# Antibody variants against (S)-ureidoglycine aminohydrolase cupin domain-containing protein

Target, (S)-ureidoglycine aminohydrolase cupin domain-containing protein from Pseudomonadota: MKTVIAFANSTAEPSTYRPAPERILAGDPVQTATLHFTSADGRFSAGTWAAERGTWRVVFTESEFCHLLEGVIVVTDEAGTRTTFRAGDAFVSPAGFTGTWEIVEPARKLFAFYEVPSAPDHP

Starting antibody Fv, numbered sequentially along each chain: VH: EVQLVQSGAEVKKPGSSVKVSCKASGYTFGDYFLSWVRQAPGQGLEWMGVILAKHLWPNYAQKFQGRVTITADESTSTAYMELSSLRSEDTAVYYCARGRGLKRYYLAYWGQGTLVTVSS VL: NFMLTQPHSVSESPGKTVTISCTRSSGTIFLALVQWYQQRPGSAPTTVIYENDKRPSGVPDRFSGSIDSSSNSASLTISGLKTEDEADYYCQSDDRFTFTLVFGGGTKLTVL

The two are predicted to dock like this:
């Protein structure tokens, strides 16, 4: 029987990590992420994430829904367009997004991501 | 269709550097992750790092951080892996391998391999 | 980071079934997708399973992949073994947060 998973009751362990040094542009953006759920096929995951001040280059290989709970994040795309997100804001980073994330104020977010299936015969 | 053709075998002395090339064809080079993987004689596969050629943003295995440099030249559709401060244990076949779409975790296409021998 | 542990070798007779395990040392096996590569002597690896249980075009359906959360492992199963299946097999997964890939130590399959 399947049941709901409340994040508040989750015993999942957090992971702490940094972007690769070559991707860091400023600060020391230490990140902490907890995956509270991953589907059996591994394509859908949901959890919580936090980061300290810093700026790094990002490449998103999955589409990710983000709901910012705390802090300020500035996302810059390949064209140089900057978008600022604050607590209460929600956004999607689609698969293939490339740019930078700047954590202006230490941030926490809820997230979910979906792994788009590979086409069987397309390179 | 998709082809990854690597440079030829090399013999190097300890302390020197090697730069292996991987020329890609049959796809839009800049849109795909390209990884480098090595295999010492009689040993398993060991991932070294990856690059998305369009952005030239490498990511390296911690073991090789500081010694490996992965680059790409989109105009020639060629990726490069340079390993410095070579030691005898760096003797291995070096492969380039391409992901499928934006799936860097899945190495769908492999080059033929380049043997690098490090000896005095 | 984590490690993927495989048996060093397995053997089985033609026509039979073999299963090769791949156990993840930390974090759940569900955290990322698992690939399986076949490597014949003197050749580059080729993919036999991607994304846990999917076969590339041209790989026979006697190759199958699975995930077992209770043992925190992935498995490659080869049924109807043929002598041409004799090769080294590697599992591979990734760390989604650090963009790093990890290979298992490899398993030598002998078909006797």
């Amino acid at each position: 029987m399947k049941t709901v998973i409340a994040f508040a009751n989750s015993t999942a362990e957090p992971s702490t990590y940094r972007p690769a040094p070559e991707r860091i542009l400023a600060g020391d953006p230490v990140q902490t992420a907890t995956l509270h759920f991953t589907s059996a096929d591994g394509r859908f995951s949901a959890g919580t994430w936090a980061a300290e001040r810093g700026t790094w280059r990002v490449v998103f290989t999955e589409s990710e829904f983000c709901h910012l709970l705390e802090g300020v994040i500035v996302v810059t795309d390949e064209a140089g367009t900057r978008t600022t997100f604050r607590a209460g804001d929600a956004f999607v980073s689609p698969a293939g997004f490339t740019g930078t994330w700047e954590i202006v104020e230490p941030a926490r977010k809820l997230f979910a991501f979906y792994e788009v299936p590979s086409a069987p015969d397309h390179p | 269709e998709v082809q990854l053709v690597q440079s030829g075998a090399e013999v190097k002395k300890p302390g020197s550097s090697v730069k292996v090339s991987c020329k890609a064809s049959g796809y839009t080079f800049g849109d795909y992750f390209l990884s480098w993987v090595r295999q010492a004689p009689g040993q398993g596969l060991e991932w070294m790092g990856v690059i998305l050629a369009k952005h030239l943003w490498p990511n390296y295995a911690q073991k090789f951080q500081g010694r490996v440099t992965i680059t790409a030249d989109e105009s020639t559709s060629t990726a490069y892996m340079e390993l410095s401060s070579l030691r005898s244990e760096d003797t291995a076949v070096y492969y380039c391998a391409r992901g499928r779409g934006l799936k860097r975790y899945y190495l769908a296409y492999w080059g033929q391999g380049t043997l690098v021998t490090v000896s005095s | 980071n984590f490690m993927l542990t495989q048996p060093h070798s397995v053997s089985e007779s033609p026509g039979k079934t073999v299963t090769i395990s791949c156990t993840r040392s930390s974090g759940t096996i569900f955290l990322a997708l698992v690939q399986w590569y076949q490597q014949r002597p003197g050749s580059a690896p080729t993919t036999v399973i991607y994304e846990n249980d999917k076969r590339p075009s041209g790989v026979p359906d006697r190759f199958s992949g699975s995930i077992d959360s209770s043992s925190n492992s992935a498995s490659l199963t080869i049924s109807g073994l043929k002598t041409e299946d004799e090769a080294d097999y590697y599992c591979q997964s990734d760390d989604r947060f650090t963009f790093t890939l990890v290979f298992g130590g490899g398993t030598k399959l002998t078909v006797l």

All structures and binding effects here are model predictions, and experiments might show something different.

## Trial 1: Heavy-chain K103F

The starting antibody is the first working design, and heavy-chain K103F leaves its predicted affinity about the same. This CDR-H3 lysine forms a salt bridge with target E115 and a hydrogen bond to the backbone of target V116. Phenylalanine gives up both but packs against target R43 and E115. Heavy-chain R104 gains a salt bridge to E115, which may compensate.

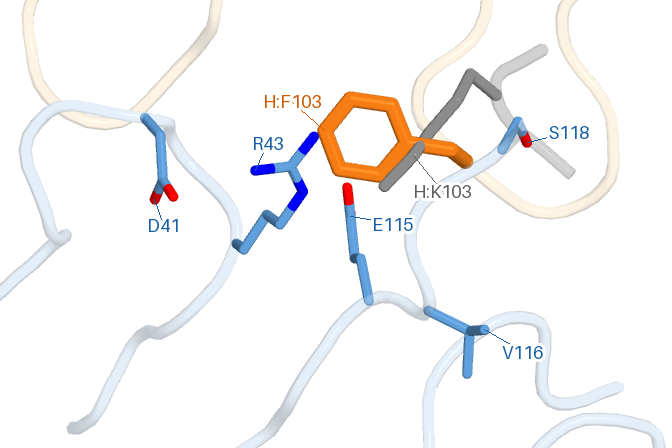
Heavy-chain K103F, with the old side chain in gray, the new one in orange, and target R43, E115 and V116 in blue. In every panel, a dashed line is a polar contact in that particular model; the text counts only contacts that most of the models share.

## Trial 2: Light-chain Y50A

Light-chain Y50A is expected to have little effect on affinity. The framework tyrosine only grazes target S118 and P120, and alanine makes no lasting contact, so the ring appears dispensable. Light-chain R96 also loses its salt bridge to target E115, without evident cost.

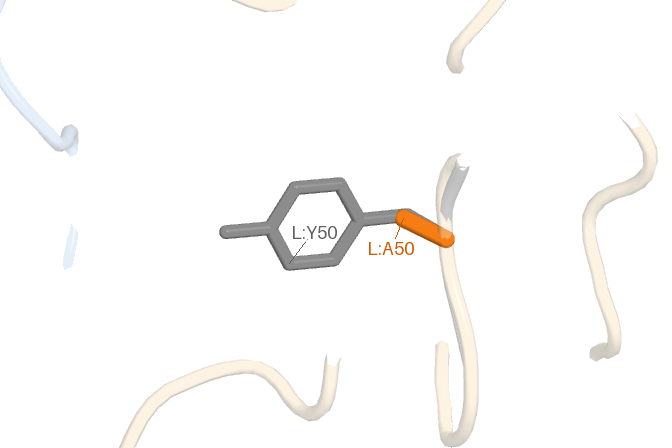
Light-chain Y50A, with no target residue near enough to be drawn.

## Trial 3: Heavy-chain W57Y

The heavy-chain W57Y variant is a poorer predicted binder. The CDR-H2 tryptophan rests against target R57 and V59. Tyrosine's smaller ring and polar hydroxyl may suit that surface less well, but the model cannot place this variant reliably, so its contacts are unknown.

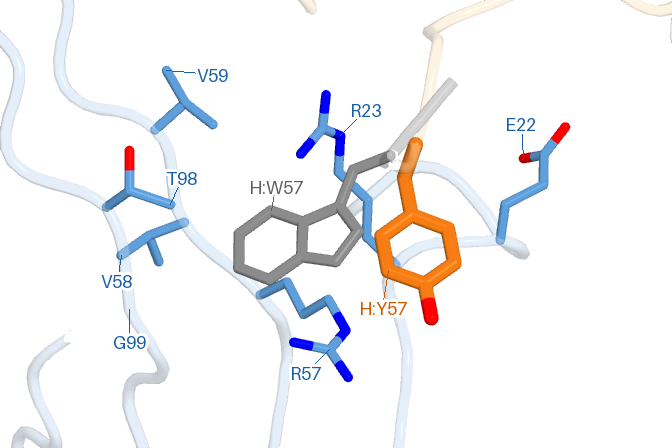
Heavy-chain W57Y near target R23, R57 and V59.

## Trial 4: Heavy-chain W57T

Heavy-chain W57T is expected to reduce affinity. Threonine is short and polar, and probably cannot cover target R57 and V59 as the broad tryptophan ring does. The modelled complex is too uncertain to confirm this.

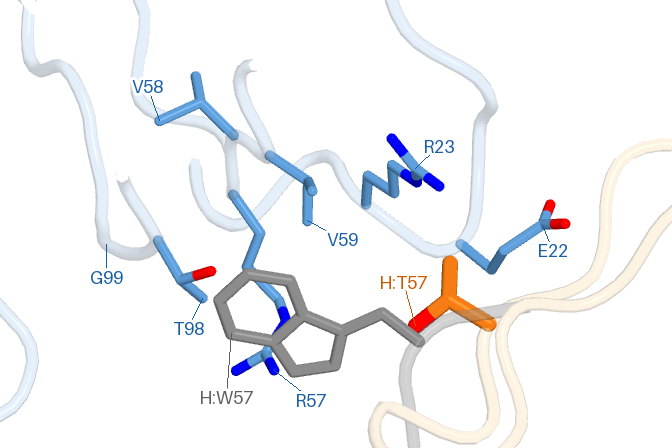
Heavy-chain W57T beside target R57, V58 and V59.

## Trial 5: Heavy-chain P58D

Heavy-chain P58D gives a poorer predicted binder, with no dependable binding geometry. The proline only brushes target E22 and R23, in a helix. It may help hold CDR-H2 in shape, or the negative aspartate may be repelled by E22.

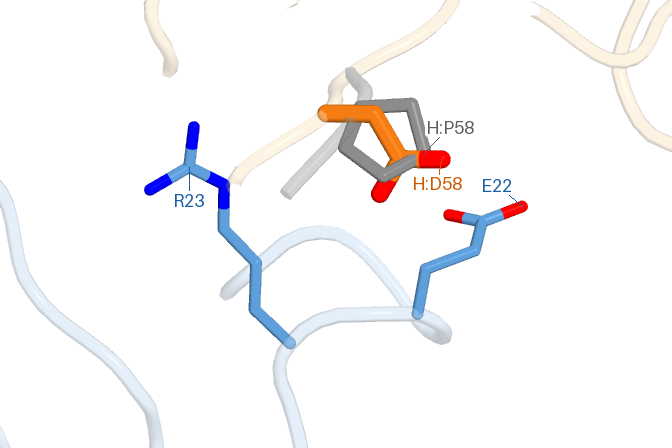
Heavy-chain P58D next to target E22 and R23.

## Trial 6: Heavy-chain W57F

With heavy-chain W57F, predicted affinity is essentially unchanged. Phenylalanine preserves the packing against target R57 and V59, and its backbone hydrogen-bonds to target R23. Meanwhile, heavy-chain Y60 loses contact with target E22, and light-chain R96 loses its salt bridge to target E115. Taken with tyrosine and threonine, this suggests a preference for an aromatic ring without a hydroxyl. The working design keeps tryptophan.

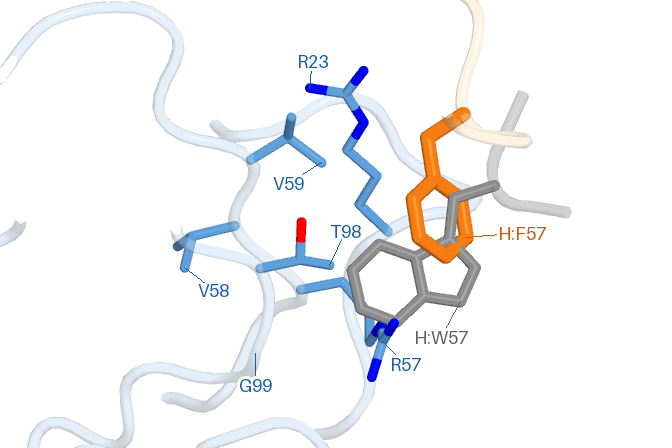
Heavy-chain W57F with target R23, R57 and V59.

## Trial 7: Heavy-chain L52N

The replacement L52N in the heavy chain is expected to reduce affinity. This CDR-H2 leucine makes only glancing contact with target V59, and the variant cannot be positioned with confidence, so the contacts do not explain the loss.

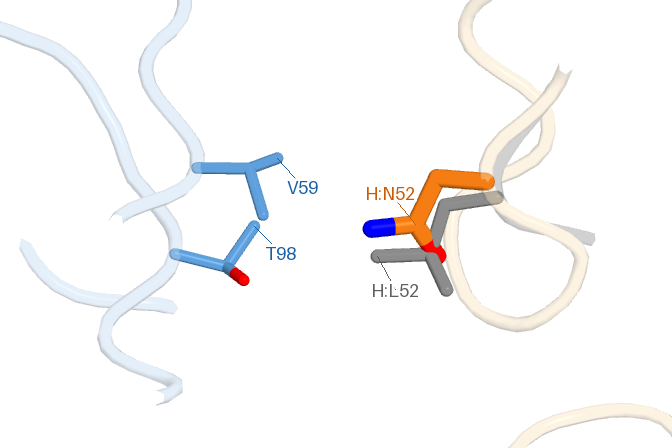
Heavy-chain L52N near target V59 and T98.

## Trial 8: Heavy-chain L52R

Heavy-chain L52R makes a poorer predicted binder, whose placement is uncertain. Both a small polar side chain and a long charged one fare worse than leucine, suggesting that the site near target V59 favors nonpolar character.

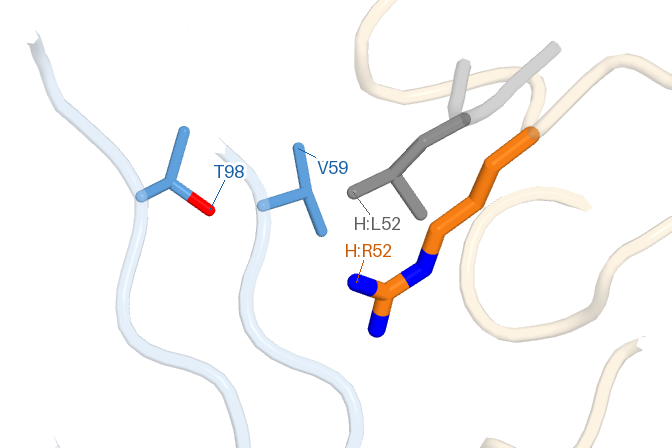
Heavy-chain L52R beside target V59 and T98.

## Trial 9: Heavy-chain N59I

Reduced affinity is expected from heavy-chain N59I. The CDR-H2 asparagine lies just within reach of target A20 and R23. Isoleucine substitutes a branched hydrocarbon for an amide that can hydrogen-bond, which may matter near arginine, although no reliable structure of the variant supports this.

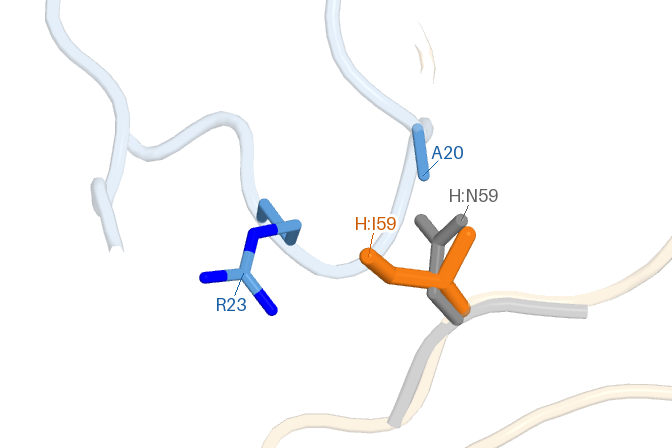
Heavy-chain N59I near target A20 and R23.

## Trial 10: Heavy-chain Y105Q

Heavy-chain Y105Q yields a comparable predicted binder and is not adopted. The CDR-H3 tyrosine both packs against target E115 and hydrogen-bonds to it. Glutamine retains just the hydrogen bond, which appears to suffice.

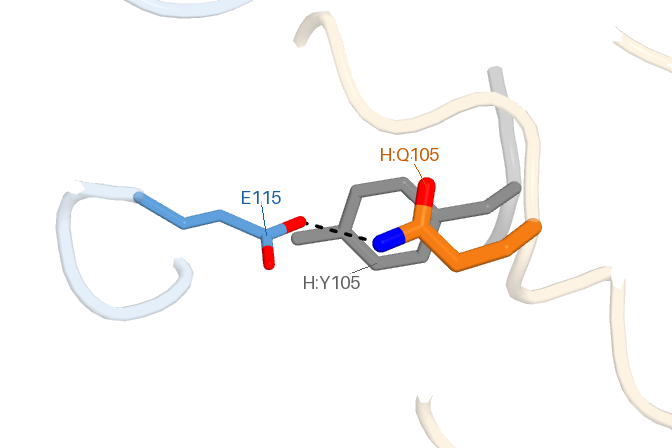
Heavy-chain Y105Q beside target E115.

## Trial 11: Heavy-chain K103Y/light-chain T98I

The pair heavy-chain K103Y/light-chain T98I is expected to reduce affinity. It removes the positive charge paired with target E115 and alters the CDR-L3 side chain lying against target Y17. The new contacts are uncertain, and neither replacement can be blamed individually. The working design is still the starting antibody.

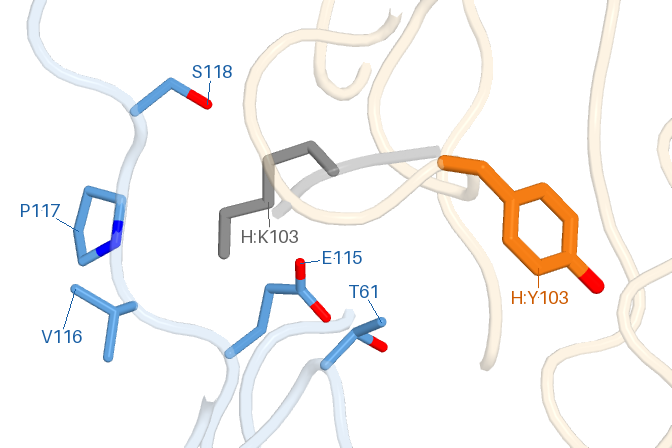
Heavy-chain K103Y with target T61, E115 and V116.

## Trial 12: Light-chain F99Q

Light-chain F99Q is expected to enhance affinity greatly. The CDR-L3 phenylalanine scarcely reaches target V59 and T61, whereas glutamine hydrogen-bonds to target R23 and the backbone of V59. Heavy-chain R104 also gains a hydrogen bond to target T61. The amide probably satisfies polar groups that the ring cannot: even a hydrophobic residue such as valine offers a polar backbone. This variant becomes the working design.

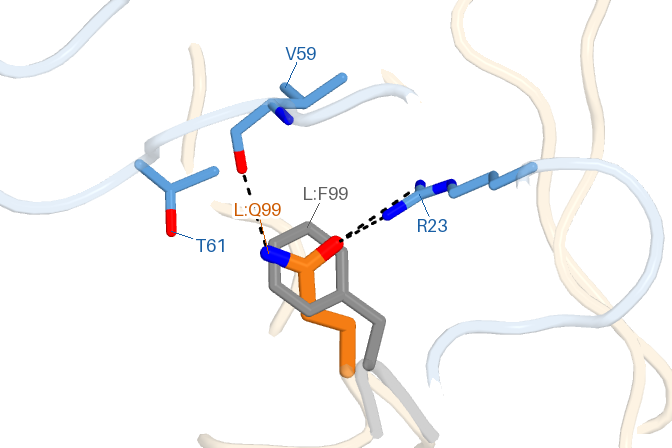
Light-chain F99Q among target R23, V59 and T61.

## Trial 13: Light-chain F30G/F97I

Light-chain F30G/F97I produces a better predicted binder, and both replacements are carried forward. In CDR-L1, F30 packs against target T38 and A40, while glycine only skims target T38 and S39. In CDR-L3, isoleucine keeps phenylalanine's contacts with target strand residues Y17, A33 and L35, and adds F111.

The antibody also shifts. Heavy-chain H55 gains packing on target V59 but loses a hydrogen bond to target E78, and heavy-chain P58 settles against target E22 and R23. Heavy-chain W57 no longer packs against target R57, and heavy-chain Q65 loses its hydrogen bond to E22. Smaller side chains may allow a better overall fit, but the credit cannot be divided between them.

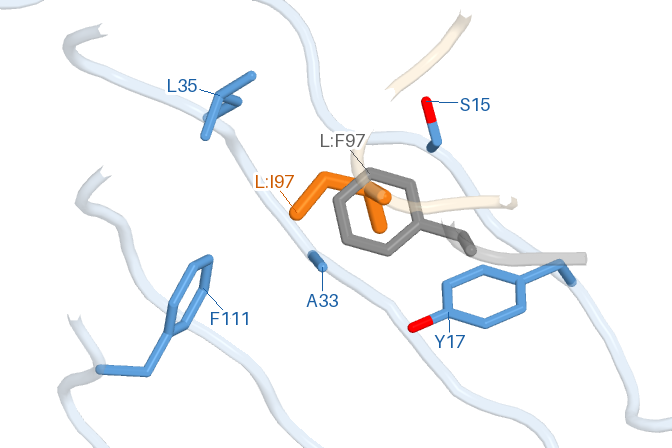
Light-chain F97I with target Y17, A33, L35 and F111.

## Trial 14: Light-chain I29G

Light-chain I29G is expected to enhance affinity and joins the working design. The CDR-L1 isoleucine has no persistent target contact, but the glycine backbone hydrogen-bonds to target T38. Glycine's flexibility may let the loop reach this strand.

As the antibody repositions, heavy-chain L52 and Y105 gain packing against target V59 and E115, respectively, and light-chain L33 meets target R43. In exchange, heavy-chain Y60 leaves target P21, and light-chain L31 leaves target L35 and F37.

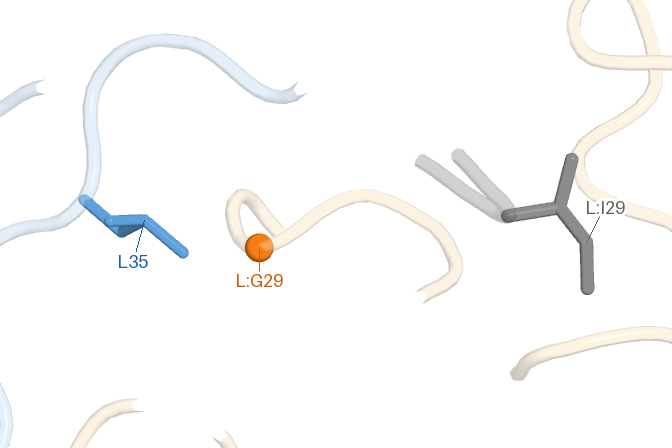
Light-chain I29G near target L35.

## Trial 15: Heavy-chain R100A

Predicted affinity holds steady with heavy-chain R100A. The CDR-H3 arginine hydrogen-bonds to the backbone of target A119 and P120 and lies against target D121 and H122. Alanine keeps only the H122 contact, suggesting that bonds to this possibly mobile tail contribute little. The working design retains arginine.

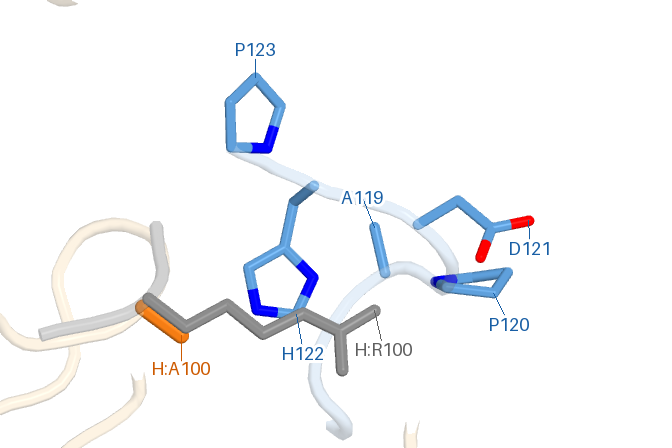
Heavy-chain R100A along target A119, P120, D121 and H122.

## Trial 16: Heavy-chain R100K

Heavy-chain R100K is neither a better nor a poorer predicted binder, and is not adopted. Lysine preserves arginine's hydrogen bonds to the target backbone, packs against target S118 and forms a salt bridge with target D121. The backbone of light-chain S57 also bonds to D121. Adding contacts to the tail seems to matter as little as removing them.

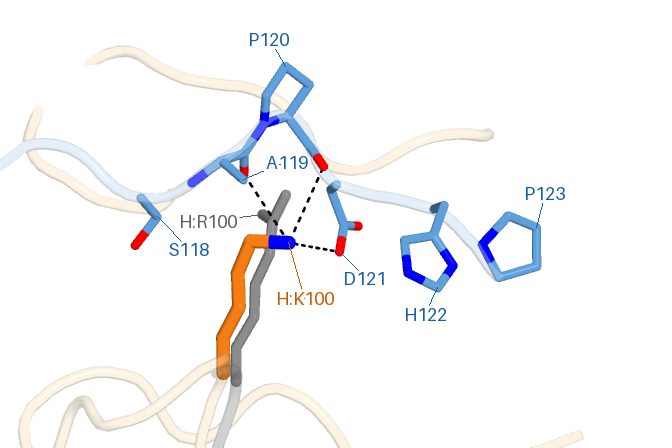
Heavy-chain R100K along target S118, A119, P120 and D121.

## Trial 17: Heavy-chain P58H

Little change in affinity is expected from heavy-chain P58H. Histidine keeps proline's packing against target E22 and its backbone hydrogen bond to target R23, but loses the packing on R23. Heavy-chain R104 also loses its hydrogen bond to target T61. Proline stays, though it appears inessential here. The result with aspartate may therefore reflect charge, but that trial used a different working design.

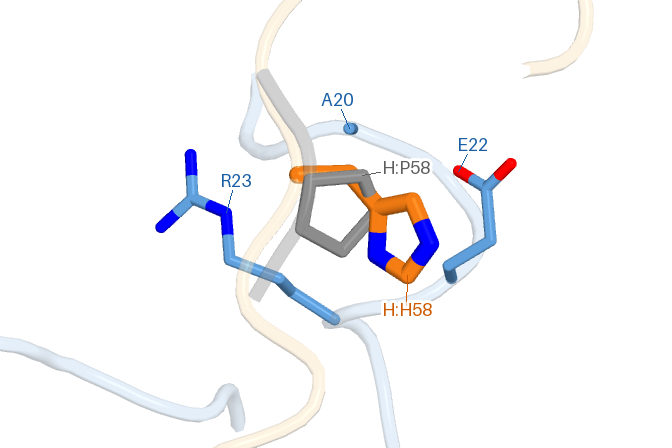
Heavy-chain P58H beside target A20, E22 and R23.

## The final design and what the target favors

The best design carries light-chain I29G/F30G/F97I/F99Q and is a far better predicted binder than the starting antibody.

Final sequence: VH: EVQLVQSGAEVKKPGSSVKVSCKASGYTFGDYFLSWVRQAPGQGLEWMGVILAKHLWPNYAQKFQGRVTITADESTSTAYMELSSLRSEDTAVYYCARGRGLKRYYLAYWGQGTLVTVSS VL: NFMLTQPHSVSESPGKTVTISCTRSSGTGGLALVQWYQQRPGSAPTTVIYENDKRPSGVPDRFSGSIDSSSNSASLTISGLKTEDEADYYCQSDDRITQTLVFGGGTKLTVL

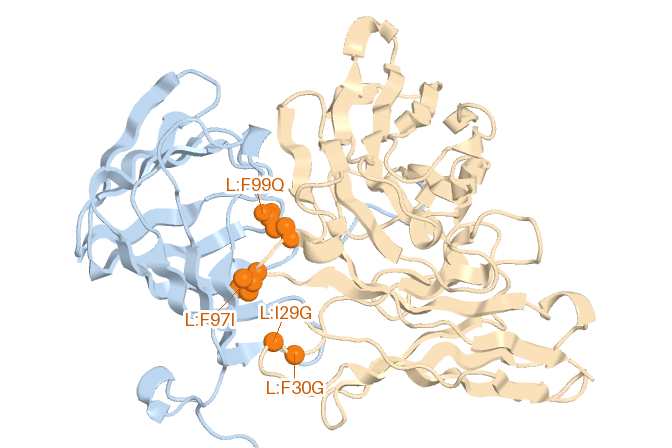
The whole final complex, with the target in pale blue, the antibody in pale orange and the side chains that differ from the start as orange spheres.

The predictions most clearly favor glutamine at light-chain 99, where its amide reaches the backbone of target V59. They also favor glycine at light-chain 29, bonding to target T38, and the combination of glycine at light-chain 30 with nonpolar isoleucine at 97, which covers target Y17, A33 and L35.

In the heavy chain, they favor tryptophan or phenylalanine at 57 and nonpolar leucine at 52, both against target V59, and asparagine at 59, which hydrogen-bonds to target R23 in the final model. Light-chain R96 and heavy-chain K103 and R104 supply positive charge to target E62 and E115, although K103F is tolerated. Heavy-chain 100 and 105 and light-chain 50 accept the replacements tried without predicted gain.

The predictions argue against tyrosine or threonine at heavy-chain 57, asparagine or arginine at 52, aspartate at 58 and isoleucine at 59, as well as the pair heavy-chain K103Y/light-chain T98I.